Target, the peptidase C39 domain of the probable functional amyloid protease FapD from Pseudomonas aeruginosa: QKTDFSCGAAALATILEKAYGAPLDEQAVIQGMLAHADPEIVRTQGFSMLDMKRYVESMGMRARGYRIEAAQLEQLKIPAIVLMEIRGYKHFVVLQRTQGEYVYVGDPALGHKRYALTEFAKGWNGIVFAV

Starting binder, a nanobody of 123 residues: EVQLVESGGGLVQPGRSLTLSCAASGFTVRTSAMGWYRQAPGKQRELVAAIIFLAIDYADSVKGRFTISRDNAKNSIYLQMNSLRPEDTALYYCAKSNIPTPVALRTGKINYWGQGTQVTVSS

Modelled complex:
């Protein structure tokens, strides 16, 4: 069981609240995303970036996944979610900023975290989900 | 306590305009899934217009004639009804879903209804 069923919803709720002033809690976002998702897939695999994109677009906002290099993260000026894999666990986190050789994230389960850019890049598929 | 209070209904001639208002309390309209529904005599309640965050949607029968809007400062939503026709005659309801998506409004997953305001379009 290596998938956090709600971490995508929690990460998206964080971005909606902090960046757009939309005080939707995690449970509300889960319900909104489930209306657009296959519940069997969500139960076994968790929410995907496509689930998040569908929901965000249903509310009139734009969302896209972009493939970028780790060196380009500091140029990103809009709220973004990334998928990290640490110790075999896939987890959505909110990209807060990069400074120097460090990446700062908001982890729905662990709070604010800092990773060396090289460590972050090892667990990251190169895609940012920008809202 | 969530409350929805509609106003603005009445008897009007075809071709005229009306504005319906829904004053909300107990939650903020800014990010809520809300809509206007109507029920003509002998028919099922149908969605007329929906608004959630930046998304707005209309029933095909009212596109181009009706406009839903939101005033966050007054915590209210409105339905501007232009070019009214006799078939628009119905009891109009303000509604809120706790599921924050347009799909919830289209499928009728509504948690709160107003009392309704009657619109009658007749010569």
């Amino acid at each position: 069981q290596k998938t956090d069923f709600s971490c995508g919803a929690a990460a998206l709720a964080t971005i909606l609240e902090k960046a757009y002033g939309a005080p939707l809690d995690e449970q509300a976002v889960i319900q909104g995303m489930l209306a657009h998702a296959d519940p069997e897939i969500v139960r076994t695999q968790g929410f995907s970036m496509l689930d998040m994109k569908r929901y965000v677009e249903s509310m009139g906002m734009r969302a896209r996944g972009y493939r970028i290099e780790a060196a380009q993260l500091e140029q990103l000026k809009i709220p973004a979610i990334v998928l990290m894999e640490i110790r075999g666990y896939k987890h959505f986190v909110v990209l807060q900023r990069t400074q120097g050789e460090y990446v700062y994230v908001g982890d729905p389960a662990l709070g604010h975290k800092r990773y060396a850019l090289t460590e972050f890049a090892k667990g990251w598929n190169g895609i940012v989900f920008a809202v | 306590e969530v409350q929805l209070v509609e106003s603005g209904g009445g008897l009007v001639q075809p071709g005229r305009s009306l504005t319906l208002s829904c004053a909300a309390s107990g939650f903020t309209v800014r990010t809520s899934a809300m809509g206007w529904y109507r029920q003509a005599p002998g028919k099922q309640r149908e969605l007329v217009a929906a608004i959630i965050f930046l998304a707005i949607d209309y029933a095909d029968s009212v596109k181009g004639r009706f406009t839903i809007s939101r005033d966050n400062a007054k915590n209210s939503i409105y339905l501007q009804m232009n070019s009214l026709r006799p078939e628009d005659t119905a009891l109009y309801y303000c509604a809120k879903s706790n599921i924050p998506t347009p799909v919830a409004l289209r499928t009728g997953k509504i948690n709160y209804w107003g009392q309704g305001t009657q619109v009658t379009v007749s010569s």

The site comprised target residues Y20, A28, Q31, G32, A35, H36, Y55, S58 and M59 in helices, and G21 to L24, G60 and M61 in loops. In the starting binder, CDR1 lay against target G21 and A22, CDR2 mainly against target M59 to M61, and CDR3 across the helices. Numbering is sequential along each chain and follows no antibody scheme. All structures and outcomes were computed, and none was measured experimentally. Each trial was made on the best design so far, termed the parent, and substitutions were carried forward only where stated.

In trial 1, once P100H and T101P were in CDR3, predicted affinity was lower. Binder P100 had rested on target L24 and A28 and made a backbone hydrogen bond to target Y55, while binder T101 had touched target G32 and hydrogen-bonded to H36. The variant could not be placed reliably, so its contacts were unknown, and the loss could not be assigned to either substitution alone.

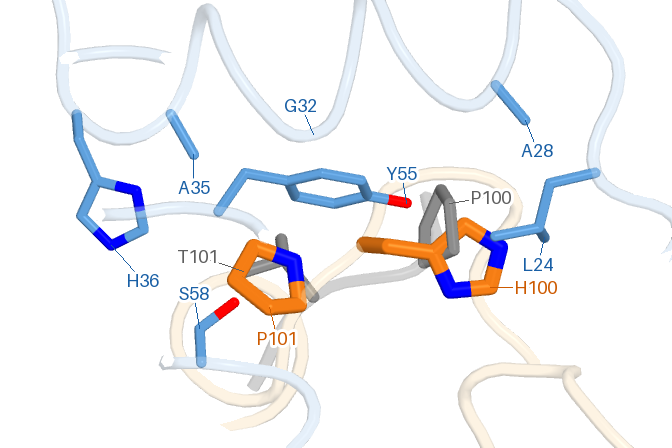
P100H and T101P near target L24, A28, G32, H36 and Y55, with old side chains gray, new ones orange and target residues blue. Throughout, dashed lines are the polar contacts of just the one model drawn; some don't hold up in repeat predictions, and the text doesn't count them.

Trial 2 placed I52W in CDR2, with little consequence for predicted complex formation. Isoleucine had contacted only target M59, whereas tryptophan also reached target L24 and Y55. Among other shifts, binder F53 exchanged target M61 for L24, and binder T101 lost its hydrogen bond to target H36. Such losses may have offset the wider coverage of the indole ring.

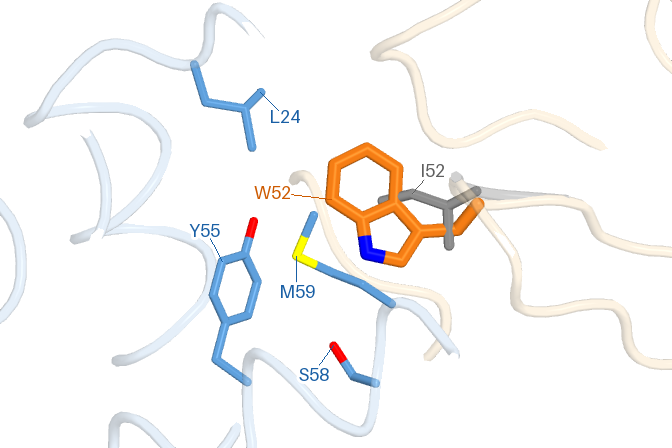
I52W with target L24, Y55, S58 and M59.

Following T101N in trial 3, the complex showed improved predicted binding. Asparagine kept threonine's contact with target G32 and its hydrogen bond to H36, added a bond to the G32 backbone, and packed against target A35, H36 and Y55. An amide reaches farther than a hydroxyl, but removing threonine's β-branch may also have let CDR3 settle more easily against the helix. T101N was carried forward.

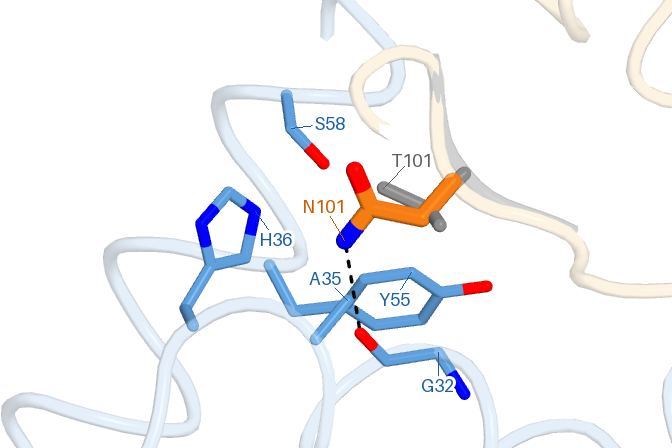
T101N with target G32, A35, H36, Y55 and S58.

Relative to the new parent, P100V in trial 4 made the modelled interaction far weaker. The proline had lain against target A28, Q31 and G32, with its backbone hydrogen-bonded to target Y55. No dependable arrangement emerged for the variant. Valine is nonpolar and similar in size, which suggested that the ring's shape and its restraint on CDR3 mattered more than hydrophobicity.

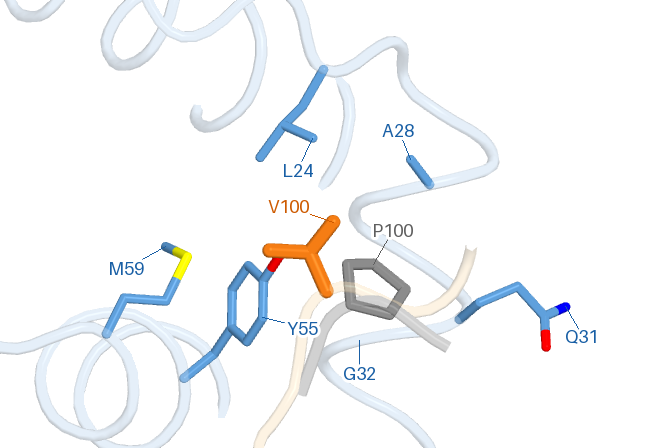
P100V with target A28, Q31, G32 and Y55.

Owing to L54S in trial 5, the predicted complex weakened greatly. This CDR2 leucine had covered target G60 and formed a main-chain hydrogen bond with target M59. The serine variant's position on the target was uncertain. Glycine leaves backbone exposed for a partner to lie against, and a short polar side chain probably covered that surface poorly.

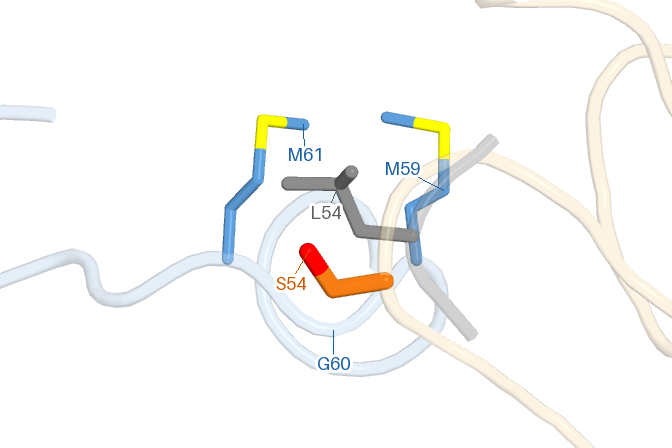
L54S with target M59, G60 and M61.

When P100W was introduced in trial 6, predicted binding declined sharply. Proline's fit against target A28, Q31 and G32 gave way to a model too uncertain to interpret. Extra nonpolar surface apparently could not replace a compact ring that may have held the binder backbone in position for target Y55.

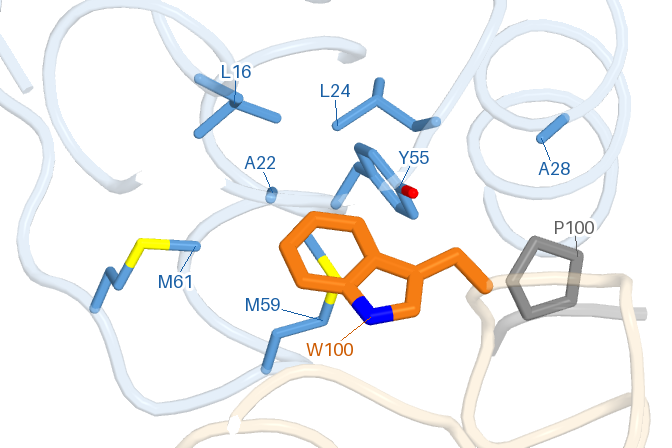
P100W with target L24, A28, Y55 and M59.

In trial 7, once F53M was in CDR2, computed affinity was lower. Phenylalanine had occupied a nonpolar patch formed by target A22, M59 and M61. Methionine kept the latter two but exchanged A22 for Y20, and in CDR1, binder T28 and T31 came against target P23. A rigid aromatic ring may have filled the patch better than a flexible chain.

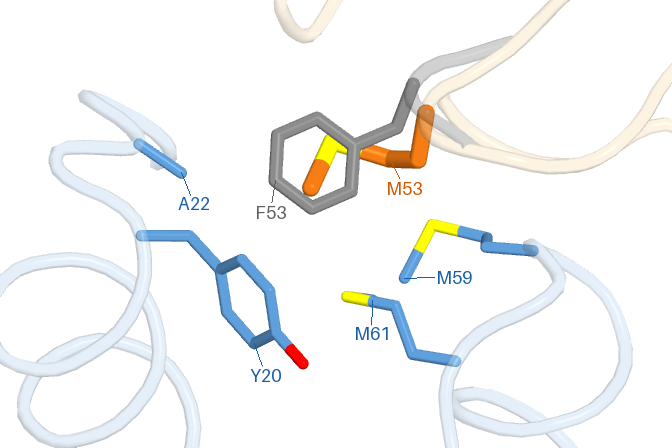
F53M with target Y20, A22, M59 and M61.

Trial 8 placed A55V in CDR2 and made no clear difference to predicted complex formation. Valine still touched target M59, but the main-chain hydrogen bonds from binder positions 54 and 55 to that residue were both lost. New packing, including binder I52 on target M59 and binder F53 on target Y20, may have compensated.

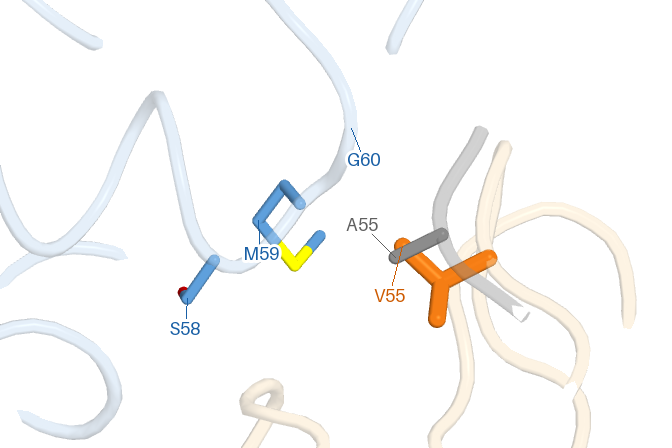
A55V with target S58, M59 and G60.

Following P100Q in trial 9, the complex showed severely impaired predicted binding. No trustworthy model showed what became of the contacts with target A28, Q31, G32 and Y55. A flexible polar residue thus fared like the branched and aromatic ones, pointing to a need for proline's particular geometry.

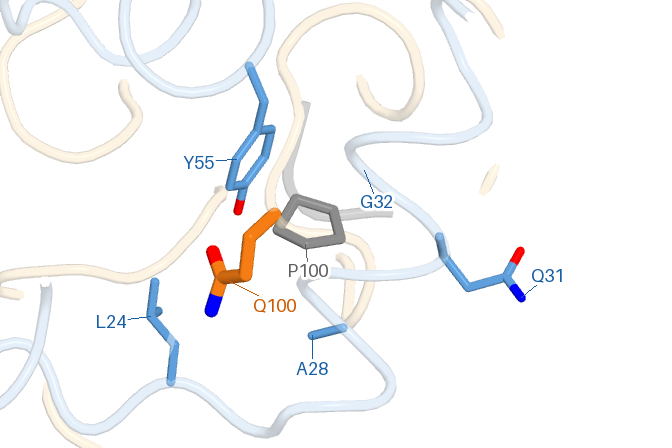
P100Q with target A28, Q31, G32 and Y55.

Relative to the parent, P102S in trial 10 made the modelled interaction neither clearly stronger nor weaker. This second CDR3 proline had leaned on target S58, which serine only grazed. Neither that contact nor the rigidity of the ring appeared necessary here, in contrast to binder position 100.

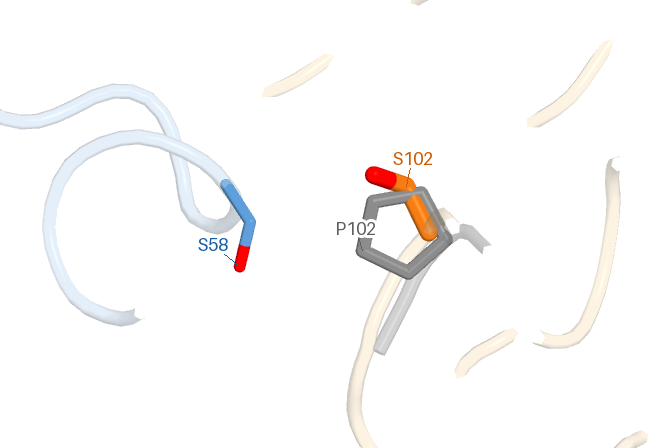
P102S with target S58.

Owing to L54Y in trial 11, the predicted complex weakened. Tyrosine preserved leucine's main-chain bond to target M59 and contact with G60, and also reached target Y20 and M61. However, binder R30, T31 and F53 lost contacts with target G21, L24 and A22, respectively, although F53 found others. The bulky ring may have been accommodated at the expense of the neighboring fit.

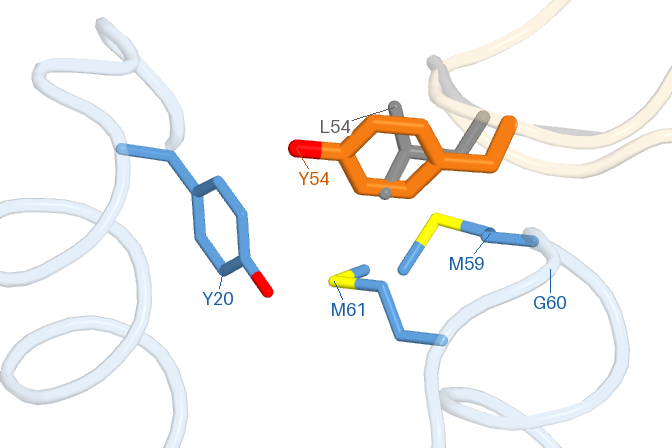
L54Y with target Y20, M59, G60 and M61.

When R30N was introduced into CDR1 in trial 12, predicted binding improved slightly. Arginine had hydrogen-bonded to the backbone of target Y20 and G21, whereas asparagine scarcely reached G21. Elsewhere, binder P100 gained a contact with target L24. The arginine bonds seemed to have had little net value, perhaps because ordering and desolvating a long charged side chain is costly. R30N was carried forward.

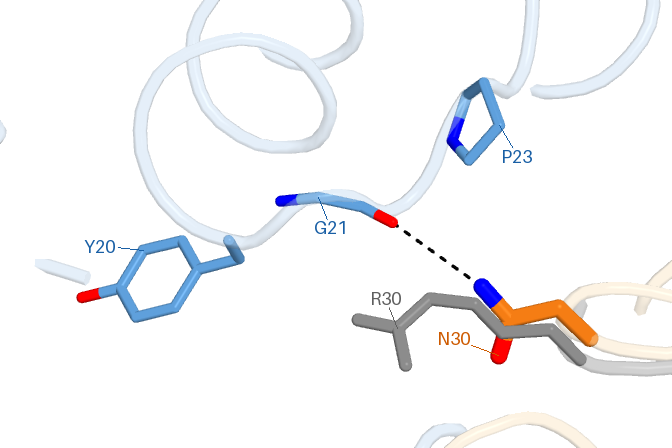
R30N with target Y20, G21 and P23.

In trial 13, once T31S was in CDR1, expected affinity was lower. Threonine had contacted target A22 and L24, and serine kept only L24. The missing methyl group probably accounted for the loss on this nonpolar loop, which added contacts from binder I52 and F53 did not make up.

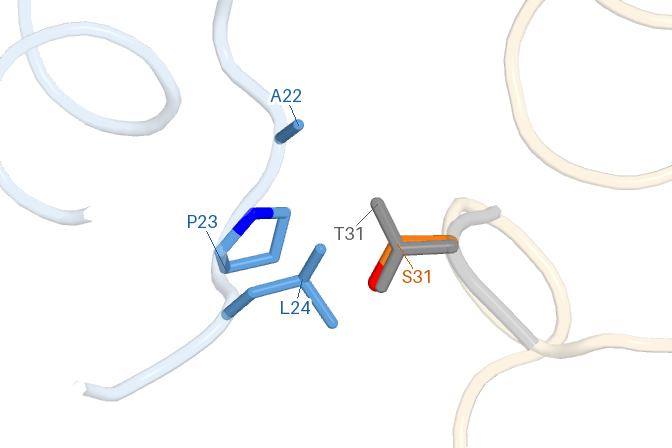
T31S with target A22, P23 and L24.

Trial 14 placed N101S in CDR3 and left predicted complex formation about the same. Serine retained the hydrogen bond to target H36 but gave up the bond to the G32 backbone and the packing on target G32, A35, H36 and Y55. Those additional contacts were therefore unlikely to explain fully asparagine's advantage over threonine. A small polar residue without a β-branch, able to bond to H36, was a description that fitted both serine and asparagine.

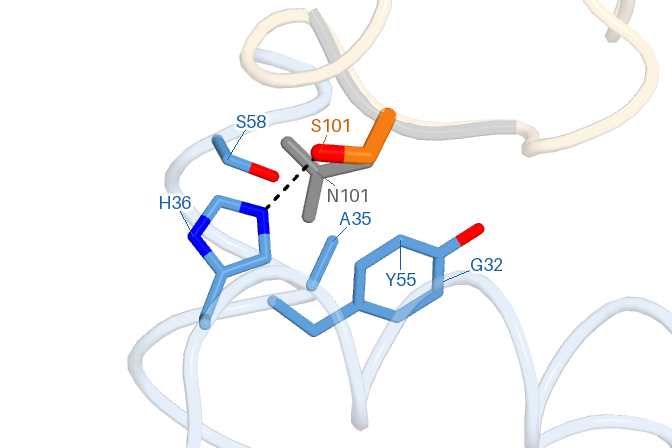
N101S with target G32, A35, H36 and Y55.

Following L54R and I99V together in trial 15, the complex showed improved predicted binding. In CDR2, arginine kept leucine's main-chain bond to target M59 and its contact with G60. In CDR3, valine lay at the fringe of target Q31 and A35, as isoleucine had. Arginine's aliphatic stem may have provided the reach that serine lacked without the breadth of tyrosine. The unchanged contacts did not explain the gain, however, and neither substitution was tested alone. Both were carried forward.

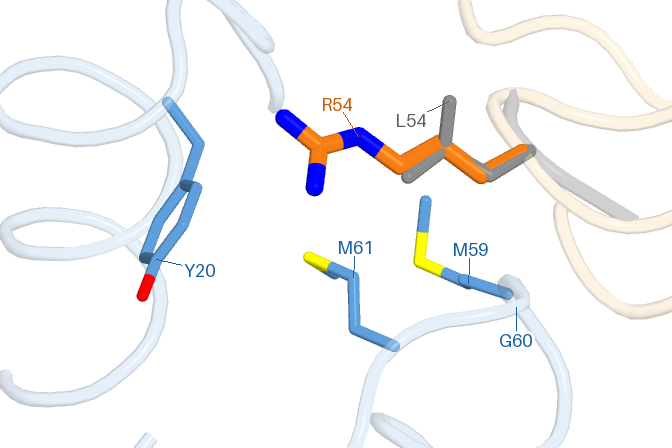
L54R with target Y20, M59, G60 and M61.

Relative to this parent, A55K in trial 16 left the modelled interaction about as strong. Lysine maintained alanine's packing and main-chain bond with target M59 and extended to target S58 and G60. As with valine, a larger side chain brought no evident benefit, suggesting a tolerant position.

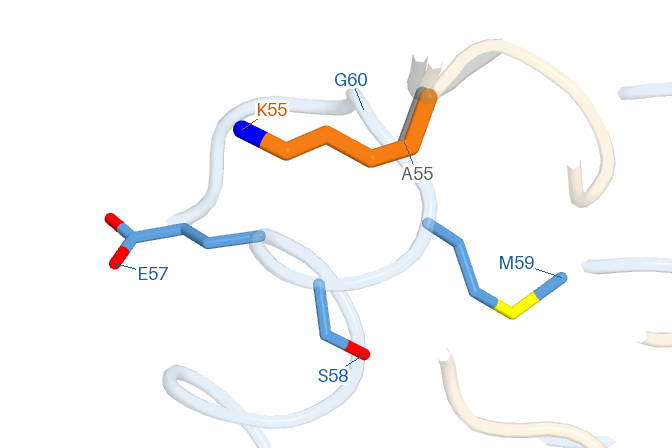
A55K with target E57, S58, M59 and G60.

With I52L in trial 17, the predicted complex stayed about as stable as before. In this parent, isoleucine only brushed target S58 and M59. Leucine sat more closely on M59, while binder P100 and N101 lost packing on target Q31 and G32, respectively. As with tryptophan, a local gain may have been balanced by loosening in CDR3.

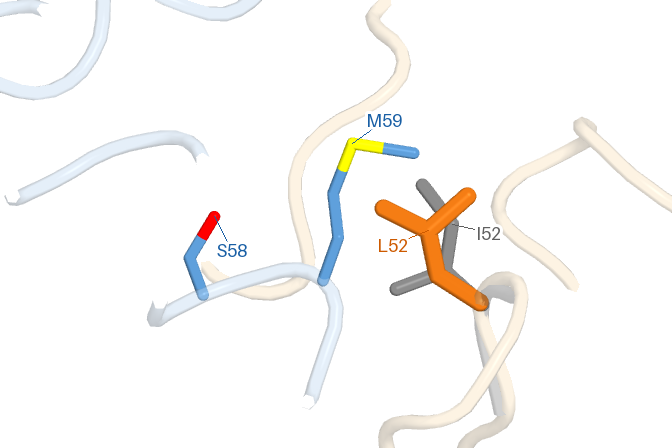
I52L with target S58 and M59.

When P102I was introduced in trial 18, predicted binding improved. Isoleucine made less contact with target S58 than proline had, and binder F53 gained a contact with target Y20. The local contacts did not account for the result. Nor was removal of the ring a sufficient explanation, since serine had been neutral, so an indirect effect of the branched side chain on loop shape was possible. P102I was carried forward.

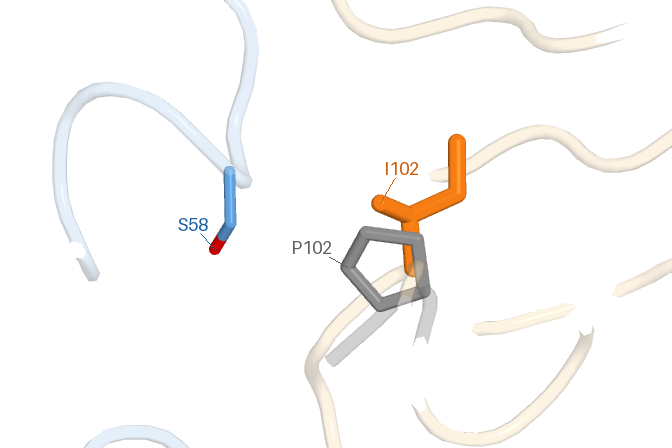
P102I with target S58.

In trial 19, once N30I was in CDR1, predicted affinity was slightly higher. Asparagine had been in marginal contact with target G21, and isoleucine lightly touched both G21 and P23. The adjacent binder T31 now also rested on target P23. A nonpolar residue may have suited this edge of the site somewhat better. N30I was carried forward.

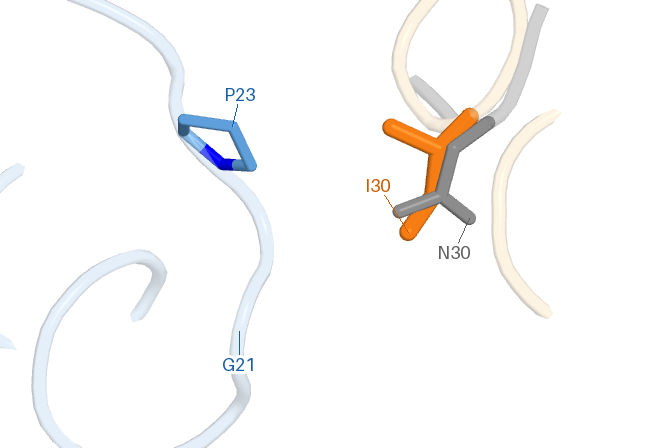
N30I with target G21 and P23.

The best design overall differed from the start by R30I, L54R, I99V, T101N and P102I. It was predicted to bind far better than the starting binder, and its interface was modelled with moderate confidence.

Final binder: EVQLVESGGGLVQPGRSLTLSCAASGFTVITSAMGWYRQAPGKQRELVAAIIFRAIDYADSVKGRFTISRDNAKNSIYLQMNSLRPEDTALYYCAKSNVPNIVALRTGKINYWGQGTQVTVSS

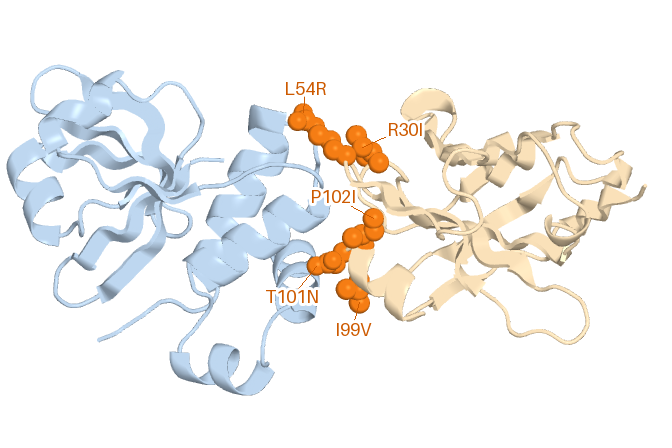
The whole final complex, with the target pale blue, the binder pale orange and side chains that differ from the start as orange spheres.

Taken together, the predictions favored an interface carried by binder positions 31, 53, 54, 100 and 101. In CDR3, they favored proline at 100, fitted against target A28, Q31 and G32 with its backbone bonded to Y55, followed by asparagine or serine at 101 to hydrogen-bond to target H36. In CDR2, they favored phenylalanine at 53 on the patch of target Y20, A22, M59 and M61, and a side chain with an aliphatic stretch at 54 over target G60, either leucine or arginine (the latter tested only with I99V). In CDR1, they favored threonine at 31 against target A22 to L24.

At the margins, the predictions preferred isoleucine at binder position 102 and, slightly, at 30, while positions 52 and 55 tolerated the alternatives tried. They argued against replacing binder P100, placing serine or tyrosine at 54, exchanging the ring at 53 for methionine, or removing the methyl group at 31. Additional contacts alone were a poor guide to predicted affinity, and a larger side chain was best judged together with its effect on the neighboring loops.